Researcher: The binder covers a surface of strands and neighbouring loops on a putative bacterial gamma-glutamylcyclotransferase.

The target's sequence is: MVVNKLFVYGSLCPGCPNEHILSDIGEGVWENASVTGVLHQNGWAAKIGYPAIVLDKNGDKVYGYVFICDNLATNWHKLDKFEGEEYKRELTTAELKNKVMVDTYIYTLKRGSD

The starting antibody Fv is: VH: QVQLQQPGAELVMPGASVKLSCKASGYTSTKDLMHWVKQRPGEGLEWIGEISIYNGKTNDNQKFKGKATLTVDKSSSTAYMQLSSLTSEDSAVYYCARENTSLGPLDYEDYWGQGTSVTVSS VL: DIQMTQSPSSLSASLGGKVTITCKASQDVMFNVAWYQHKPGKGPRLLIHYSYRLQPGIPSRFSGSGSGRDYSFSISNLEPVDIATYYCLQDWVGETFGAGTKLELK

This is the structural model for those sequences.
């Protein structure tokens, strides 16, 4: 099963400083979306422009965008390198603006003893 | 071309409920959102909430929790808003607006009804 | 909830002139600001979305800009048809209208 979707809310978003990292992968489609979790206001990656979300079923909606592009399948390594060692790529579900749920990848803060 | 039809006026008693309708014609997509907006005489626009035509899920302004209930009837292409426990504060024009969510965040489109004037007798 | 503080509440300007209306959001809304024109007896009309993007058919004398929390809307070369009340709207988290700006011509 291939998920060619990435949820973003920080510098990778449309109109934001690092949008070009996604647009260089390919022509994709953007959708307004939300995930459920906790947004860390003081995470160090957030201070340098990276997302700082921890997924949490009991958290709040974190609003952002889903980028949909078939070329993600061959470019995850580039994005993993961009996000860095503090982040992991994991699957979650996002709620689109029309309230449809889709599977998407998201970069989240690593937790525990790495 | 999408058009939204709303009744022009409703006269209601305090303490009662009223169910306002918004019927779409030229309706071609169940992926749209239907919004409801309140405007009291001499005041600005106030968002009440939205409902997905696809699955009936809502996102409501917290201020209207317990006051407004949004539903859809796909078979008649009609969205509804029920206002409960009416008071004079509920006397207002109520608009419905349909948002096309198939265009993505950078290409937004909507259509508005002409509004229903609700008068709660004093 | 996100608050939208719209200024000014009213404007009086001359034909052919220019006006600017501002909205300040209580938090970053990521360009998700729209501007509406509202005339009595009609539904609101969308002019601009995503901070700066004109709707099809809207004259280029209407413009919008801004980012983060601070957004602006301008009308140049004012015409009598522009007499209306104007609202900003954030649609990032739910929806919130500004209080509105009533535009009148001198």
């Amino acid at each position: 099963m291939v998920v060619n979707k990435l949820f973003v809310y920080g510098s990778l978003c449309p109109g934001c400083p690092n949008e070009h990292i996604l647009s260089d992968i390919g022509e994709g489609v953007w959708e307004n979306a939300s995930v459920t979790g906790v947004l860390h206001q003081n995470g160090w990656a957030a201070k340098i422009g990276y997302p700082a979300i921890v997924l949490d079923k009991n958290g709040d909606k974190v609003y952002g965008y889903v980028f949909i592009c078939d070329n993600l399948a061959t470019n995850w390594h580039k994005l993993d390198k961009f996000e860095g060692e503090e982040y992991k790529r994991e699957l979650t579900t996002a709620e689109l603006k029309n309230k449809v749920m889709v599977d998407t990848y998201i970069y989240t803060l690593k937790r525990g003893s790495d | 071309q999408v058009q939204l039809q709303q009744p022009g006026a409703e006269l209601v008693m305090p303490g009662a409920s009223v169910k306002l309708s918004c019927k779409a014609s030229g309706y071609t997509s169940t992926k749209d959102l239907m919004h409801w907006v309140k405007q009291r005489p001499g005041e600005g626009l106030e968002w009440i909430g939205e409902i997905s035509i696809y699955n009936g899920k809502t996102n409501d302004n917290q201020k209207f929790k317990g006051k407004a209930t949004l539903t859809v009837d796909k078979s008649s292409s009609t969205a509804y808003m029920q206002l409960s426990s009416l008071t004079s504060e509920d006397s207002a024009v109520y608009y419905c607006a349909r948002e096309n969510t198939s265009l993505g965040p950078l290409d937004y489109e909507d259509y508005w009804g002409q509004g229903t004037s609700v008068t709660v007798s004093s | 909830d996100i608050q939208m503080t719209q200024s000014p509440s009213s404007l009086s300007a001359s034909l052919g002139g220019k006006v600017t209306i501002t909205c300040k959001a209580s938090q970053d809304v990521m360009f998700n600001v729209a501007w509406y024109q509202h005339k009595p007896g009609k539904g609101p009309r969308l002019l601009i979305h995503y901070s700066y993007r004109l709707q099809p058919g809207i004259p280029s004398r209407f413009s919008g800009s801004g980012s983060g929390r601070d957004y602006s809307f301008s009308i140049s070369n004012l015409e009598p048809v522009d007499i209306a009340t104007y609202y900003c709207l954030q649609d990032w988290v739910g929806e919130t209208f500004g209080a509105g700006t009533k535009l009148e011509l001198k």

Modeller: The structures here are modelled, so every effect on binding is a prediction, not a measurement. H: and L: mark the antibody's heavy and light chains, each numbered sequentially, and target residues have no prefix. The target's loops present Cys13 to Cys16, Lys97 and Asn98, while its strands supply Val29 to Asn32, Tyr63 to Tyr65, Lys99 and Val100.

Researcher: Take the candidate with glutamate in place of H:Leu33, in CDR-H1. Does binding drop?

Modeller: Yes, predicted binding drops, so leucine stays. It rests against Lys97 and Asn98, whereas the glutamate variant cannot be placed reliably. An acid near lysine sounds attractive, but it may not repay the loss of nonpolar contact.

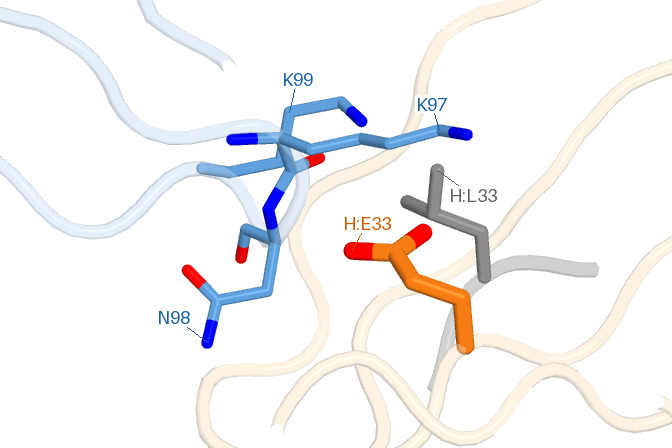
Glutamate in place of H:Leu33 near Lys97, Asn98 and Lys99, with the old side chain gray, the new one orange and target residues blue. The close-ups each come from a single predicted structure, whose polar contacts are dashed; only those that persist from model to model count as bonds in the text.

Researcher: Does leucine in place of H:Ser52, in CDR-H2, make the association less stable?

Modeller: Yes, the modelled association is far less stable. Serine hydrogen-bonds to the Asn98 backbone and lies against Lys99. The variant's geometry is uncertain, but leucine has no hydroxyl for that bond and is probably too bulky here.

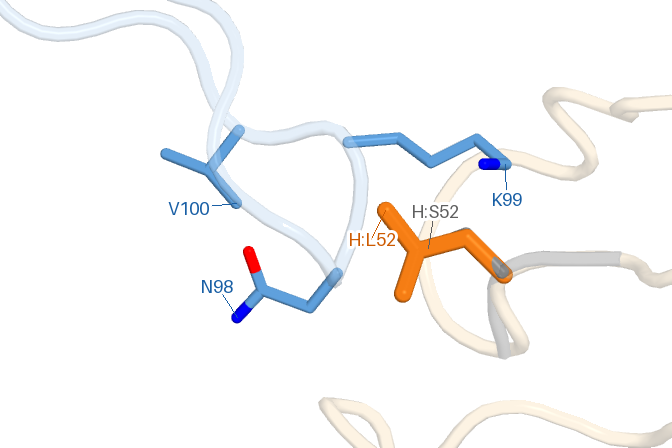
Leucine in place of H:Ser52, overlaid on the earlier design's pose beside Asn98, Lys99 and Val100.

Researcher: Would ordering glutamate in place of H:Ser52 give me a better binder than I have now?

Modeller: No, a far worse one is predicted, again without a dependable pose. Glutamate is polar, but longer than serine and unable to donate a hydrogen bond when charged. Both mutations suggest that the space beside Asn98 and Lys99 suits a small hydroxyl-bearing residue.

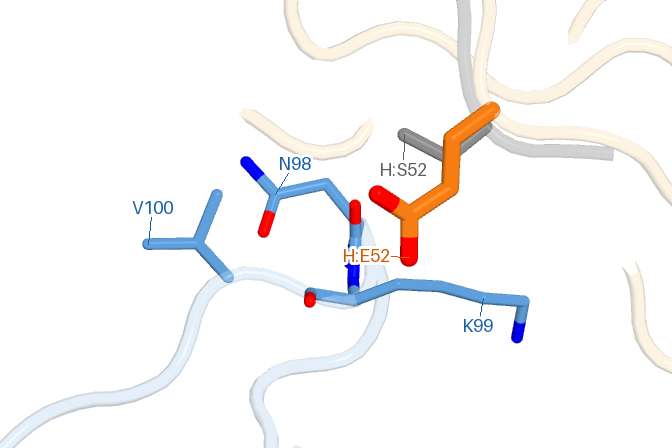
Glutamate in place of H:Ser52, overlaid on the earlier design's pose beside Asn98, Lys99 and Val100.

Researcher: Would phenylalanine in place of H:Tyr54, also in CDR-H2, help or hurt?

Modeller: Neither, really, in the prediction, and the starting design remains the best so far. Either ring leans on Val100, suggesting that this nonpolar contact needs no hydroxyl. Elsewhere L:Tyr50 gains packing against Pro14, with no evident net benefit.

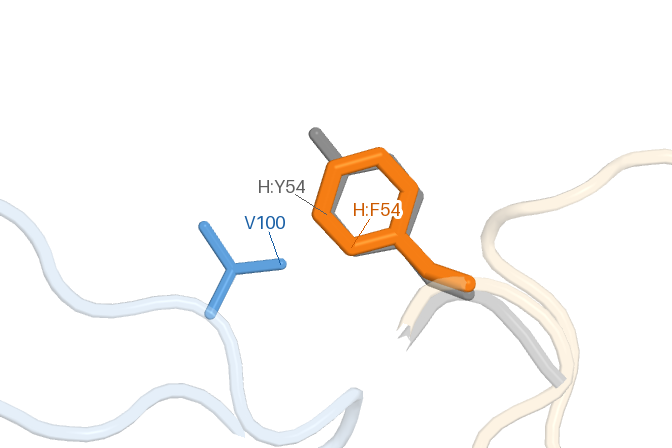
Phenylalanine in place of H:Tyr54, beside Val100.

Researcher: Does phenylalanine in place of L:Asn32, in CDR-L1, strengthen or weaken the complex?

Modeller: It greatly weakens the modelled complex. Asparagine hydrogen-bonds to Tyr65, and no trustworthy arrangement emerges for its replacement. The ring cannot make that bond and may crowd the target's tyrosine.

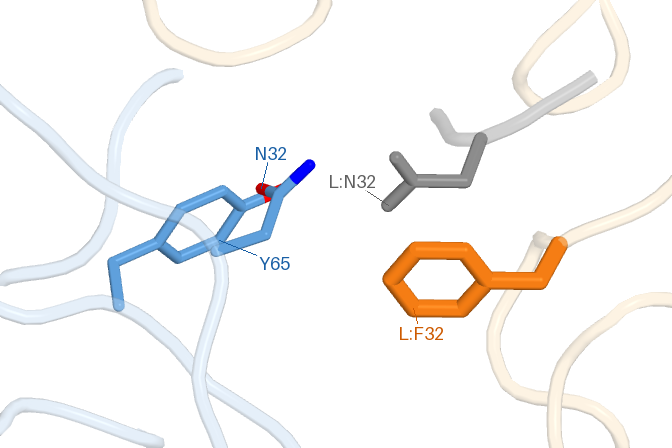
Phenylalanine in place of L:Asn32, with the target's Asn32 and Tyr65.

Researcher: Judge the candidate with arginine in place of L:Glu95, in CDR-L3. Does binding drop?

Modeller: No, predicted binding climbs sharply, making this the best design so far. Glutamate has no lasting target contact, and arginine brings a positive charge near the positive Lys97, which hardly explains a gain. Elsewhere, however, H:Thr101 now meets Lys97, and L:Tyr50 adds packing against Pro14 and a hydrogen bond to Tyr65. The benefit may be indirect, through the way the loops settle. The arginine carries forward.

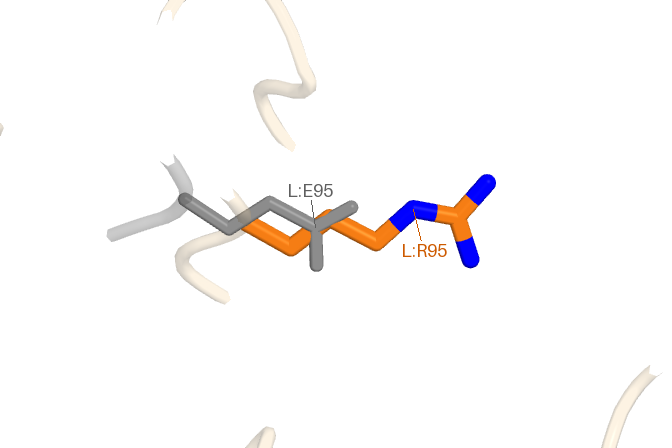
Arginine in place of L:Glu95, with no target residue near enough to draw.

Researcher: Does histidine in place of L:Phe31, in CDR-L1, make the association less stable?

Modeller: Yes, it is predicted to be much less stable. Phenylalanine covers Gly15, while histidine holds no consistent contact. H:Pro105 also loses touch with the target's Glu31 and Asn32, and the L:Met30 backbone loses its hydrogen bond to Tyr65. Glycine leaves the backbone accessible, which may suit a broad nonpolar ring.

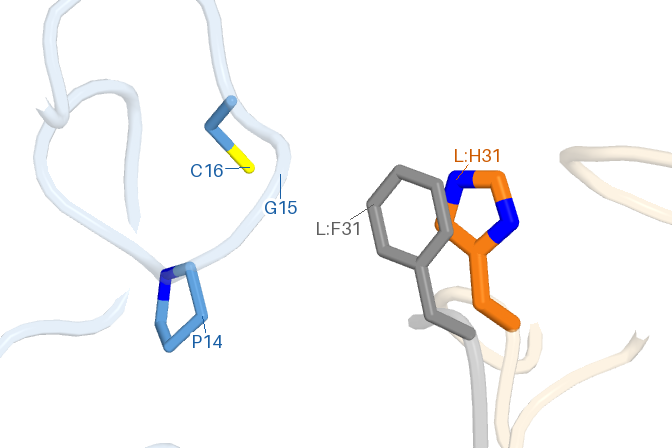
Histidine in place of L:Phe31, beside Pro14, Gly15 and Cys16.

Researcher: Would I get a better binder by ordering lysine in place of H:Leu103, in CDR-H3?

Modeller: Yes, a better binder is expected, and this mutation joins L:Arg95 in the best design so far. Leucine only grazes Trp30, and lysine makes no persistent contact, so the contacts leave the gain unexplained. Lysine may simply suit a position facing water.

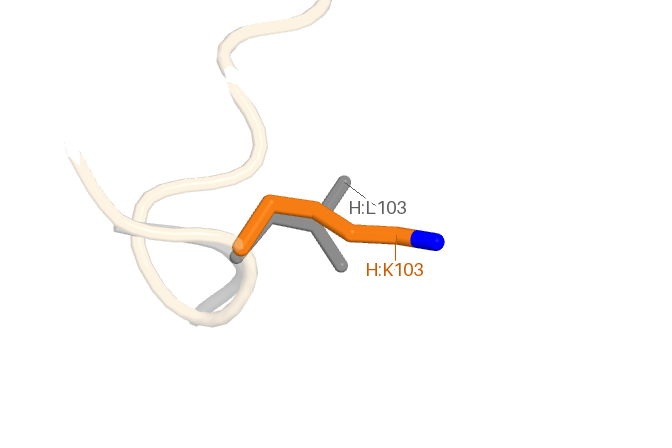
Lysine in place of H:Leu103, with no target residue near enough to draw.

Researcher: On that background, would histidine in place of L:Phe31 help or hurt?

Modeller: It hurts predicted binding, so phenylalanine stays. This time histidine keeps the packing against Gly15 and even hydrogen-bonds to its backbone. Burying a polar group costs interactions with water, so an added bond need not be a net gain. Both backgrounds point toward the nonpolar ring.

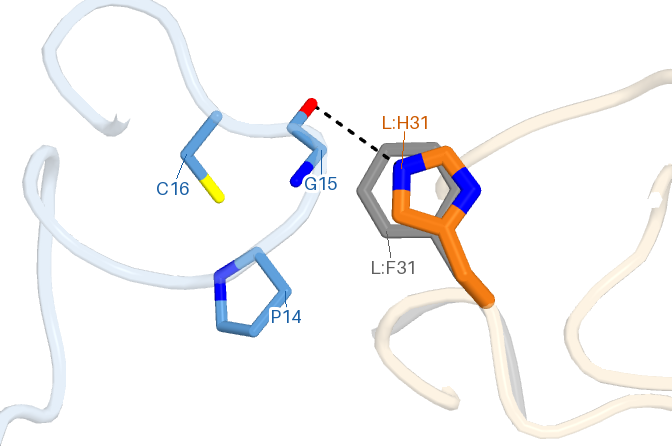
Histidine in place of L:Phe31, shown with Pro14, Gly15 and Cys16.

Researcher: Does glutamine in place of L:Tyr50, in CDR-L2, strengthen or weaken the complex?

Modeller: It weakens the computed complex. Tyrosine lies against Pro14 and Tyr65, hydrogen-bonding to both, through the backbone in the case of Pro14. Glutamine retains only the bond to Tyr65. Bridging loop and strand seems to take the ring and its hydroxyl.

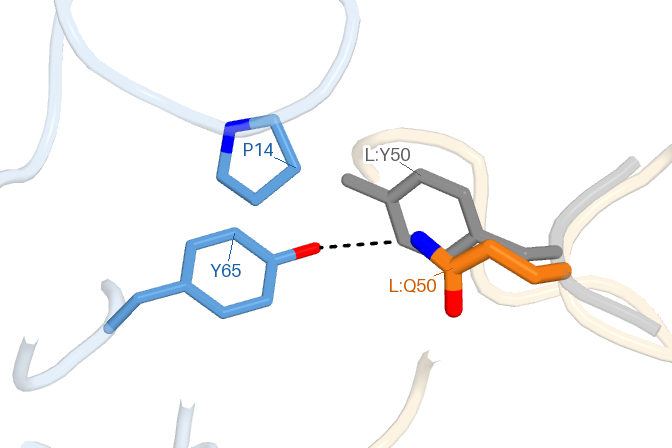
Glutamine in place of L:Tyr50, with Pro14 and Tyr65.

Researcher: Consider aspartate in place of H:Asn100, in CDR-H3. Does binding drop?

Modeller: No, predicted binding holds steady, and asparagine is kept. Neither residue engages the target consistently, which probably explains why a new charge on a similar shape matters little.

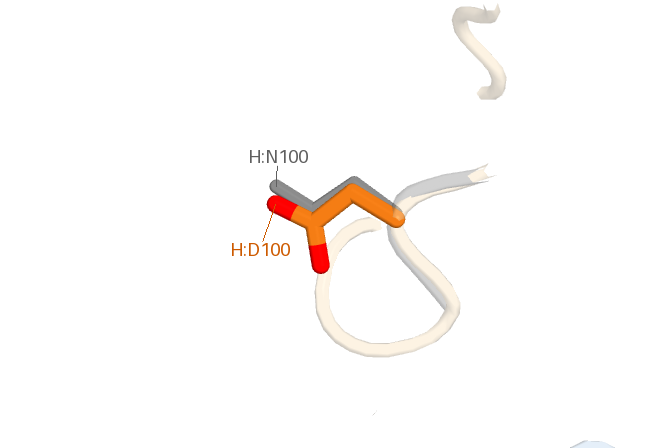
Aspartate in place of H:Asn100, with no target residue near enough to draw.

Researcher: Does methionine in place of H:Leu106, in the same loop, make the association less stable?

Modeller: Yes, the modelled association becomes less stable. Both side chains touch Pro14, so the contacts alone don't explain it. Branched leucine may fit the proline ring better, or flexible methionine may cost more to hold still.

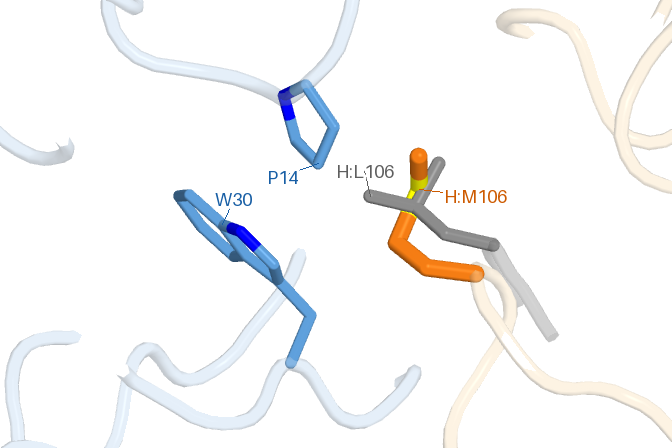
Methionine in place of H:Leu106, near Pro14 and Trp30.

Researcher: Would ordering lysine in place of H:Tyr108, also in CDR-H3, give me a better binder?

Modeller: No, an equivalent one is predicted, so tyrosine stays. It merely brushes Lys97, and the replacement puts a like charge nearby. Any repulsion appears small, perhaps because water screens it.

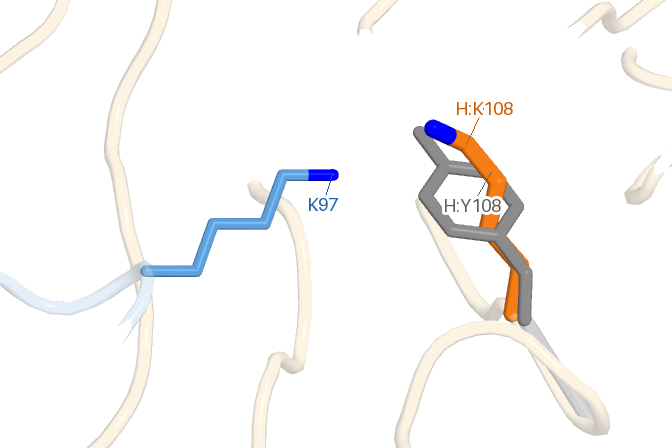
Lysine in place of H:Tyr108, near Lys97.

Researcher: Would isoleucine in place of H:Glu99, in CDR-H3, help or hurt?

Modeller: It hurts badly in the prediction. Glutamate lies along Lys97 and forms a salt bridge with it, while isoleucine maintains no target contact. H:Glu50 also loses its packing against Lys99. The L:Asp91 backbone gains a hydrogen bond to Lys97, but that apparently cannot replace the charge pair.

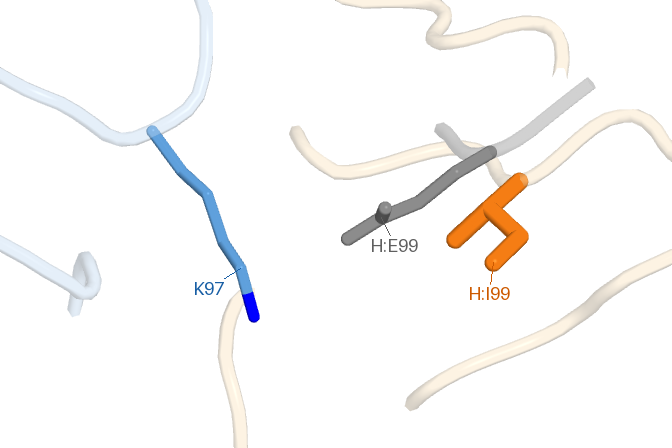
Isoleucine in place of H:Glu99, near Lys97.

Researcher: Which design comes out best overall?

Modeller: The one with arginine in place of L:Glu95 and lysine in place of H:Leu103. It is predicted to bind far better than the start, and its interface is modelled with confidence.

Its sequence is: VH: QVQLQQPGAELVMPGASVKLSCKASGYTSTKDLMHWVKQRPGEGLEWIGEISIYNGKTNDNQKFKGKATLTVDKSSSTAYMQLSSLTSEDSAVYYCARENTSKGPLDYEDYWGQGTSVTVSS VL: DIQMTQSPSSLSASLGGKVTITCKASQDVMFNVAWYQHKPGKGPRLLIHYSYRLQPGIPSRFSGSGSGRDYSFSISNLEPVDIATYYCLQDWVGRTFGAGTKLELK

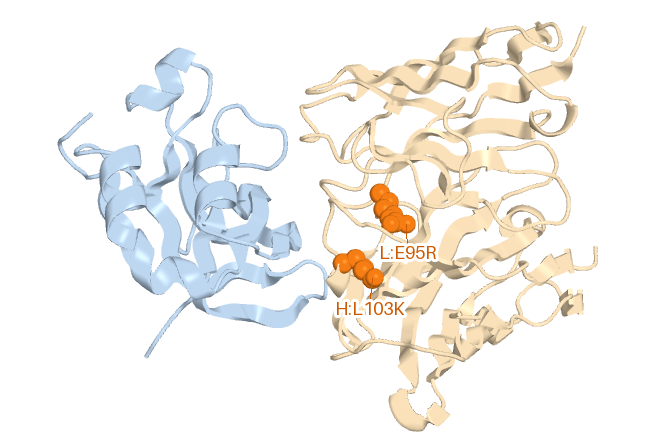
The whole final complex, with the target pale blue, the binder pale orange and the changed side chains as orange spheres.

Researcher: What does this target want from a binder?

Modeller: The predictions favor an acid at H:99 to pair with Lys97, and small hydrogen-bonding residues at close quarters: serine at H:52 for the Asn98 backbone and asparagine at L:32 for Tyr65. They favor phenylalanine at L:31 over Gly15, tyrosine at L:50 bridging Pro14 and Tyr65, and leucines at H:33 and H:106. Either tyrosine or phenylalanine serves at H:54.

The modelled interface also includes salt bridges from H:Glu50 to Lys99 and from L:Asp91 to Lys97, and L:Trp92 lying across Tyr63 to Tyr65, though no candidate tests them.

Arginine at L:95 and lysine at H:103 are favored without an obvious attractive contact, but lysine brings nothing at H:108, so positive charge is no general recipe. The predictions argue against enlarging the small polar residues, making the nonpolar contacts polar, or taking H:Glu99 away from Lys97.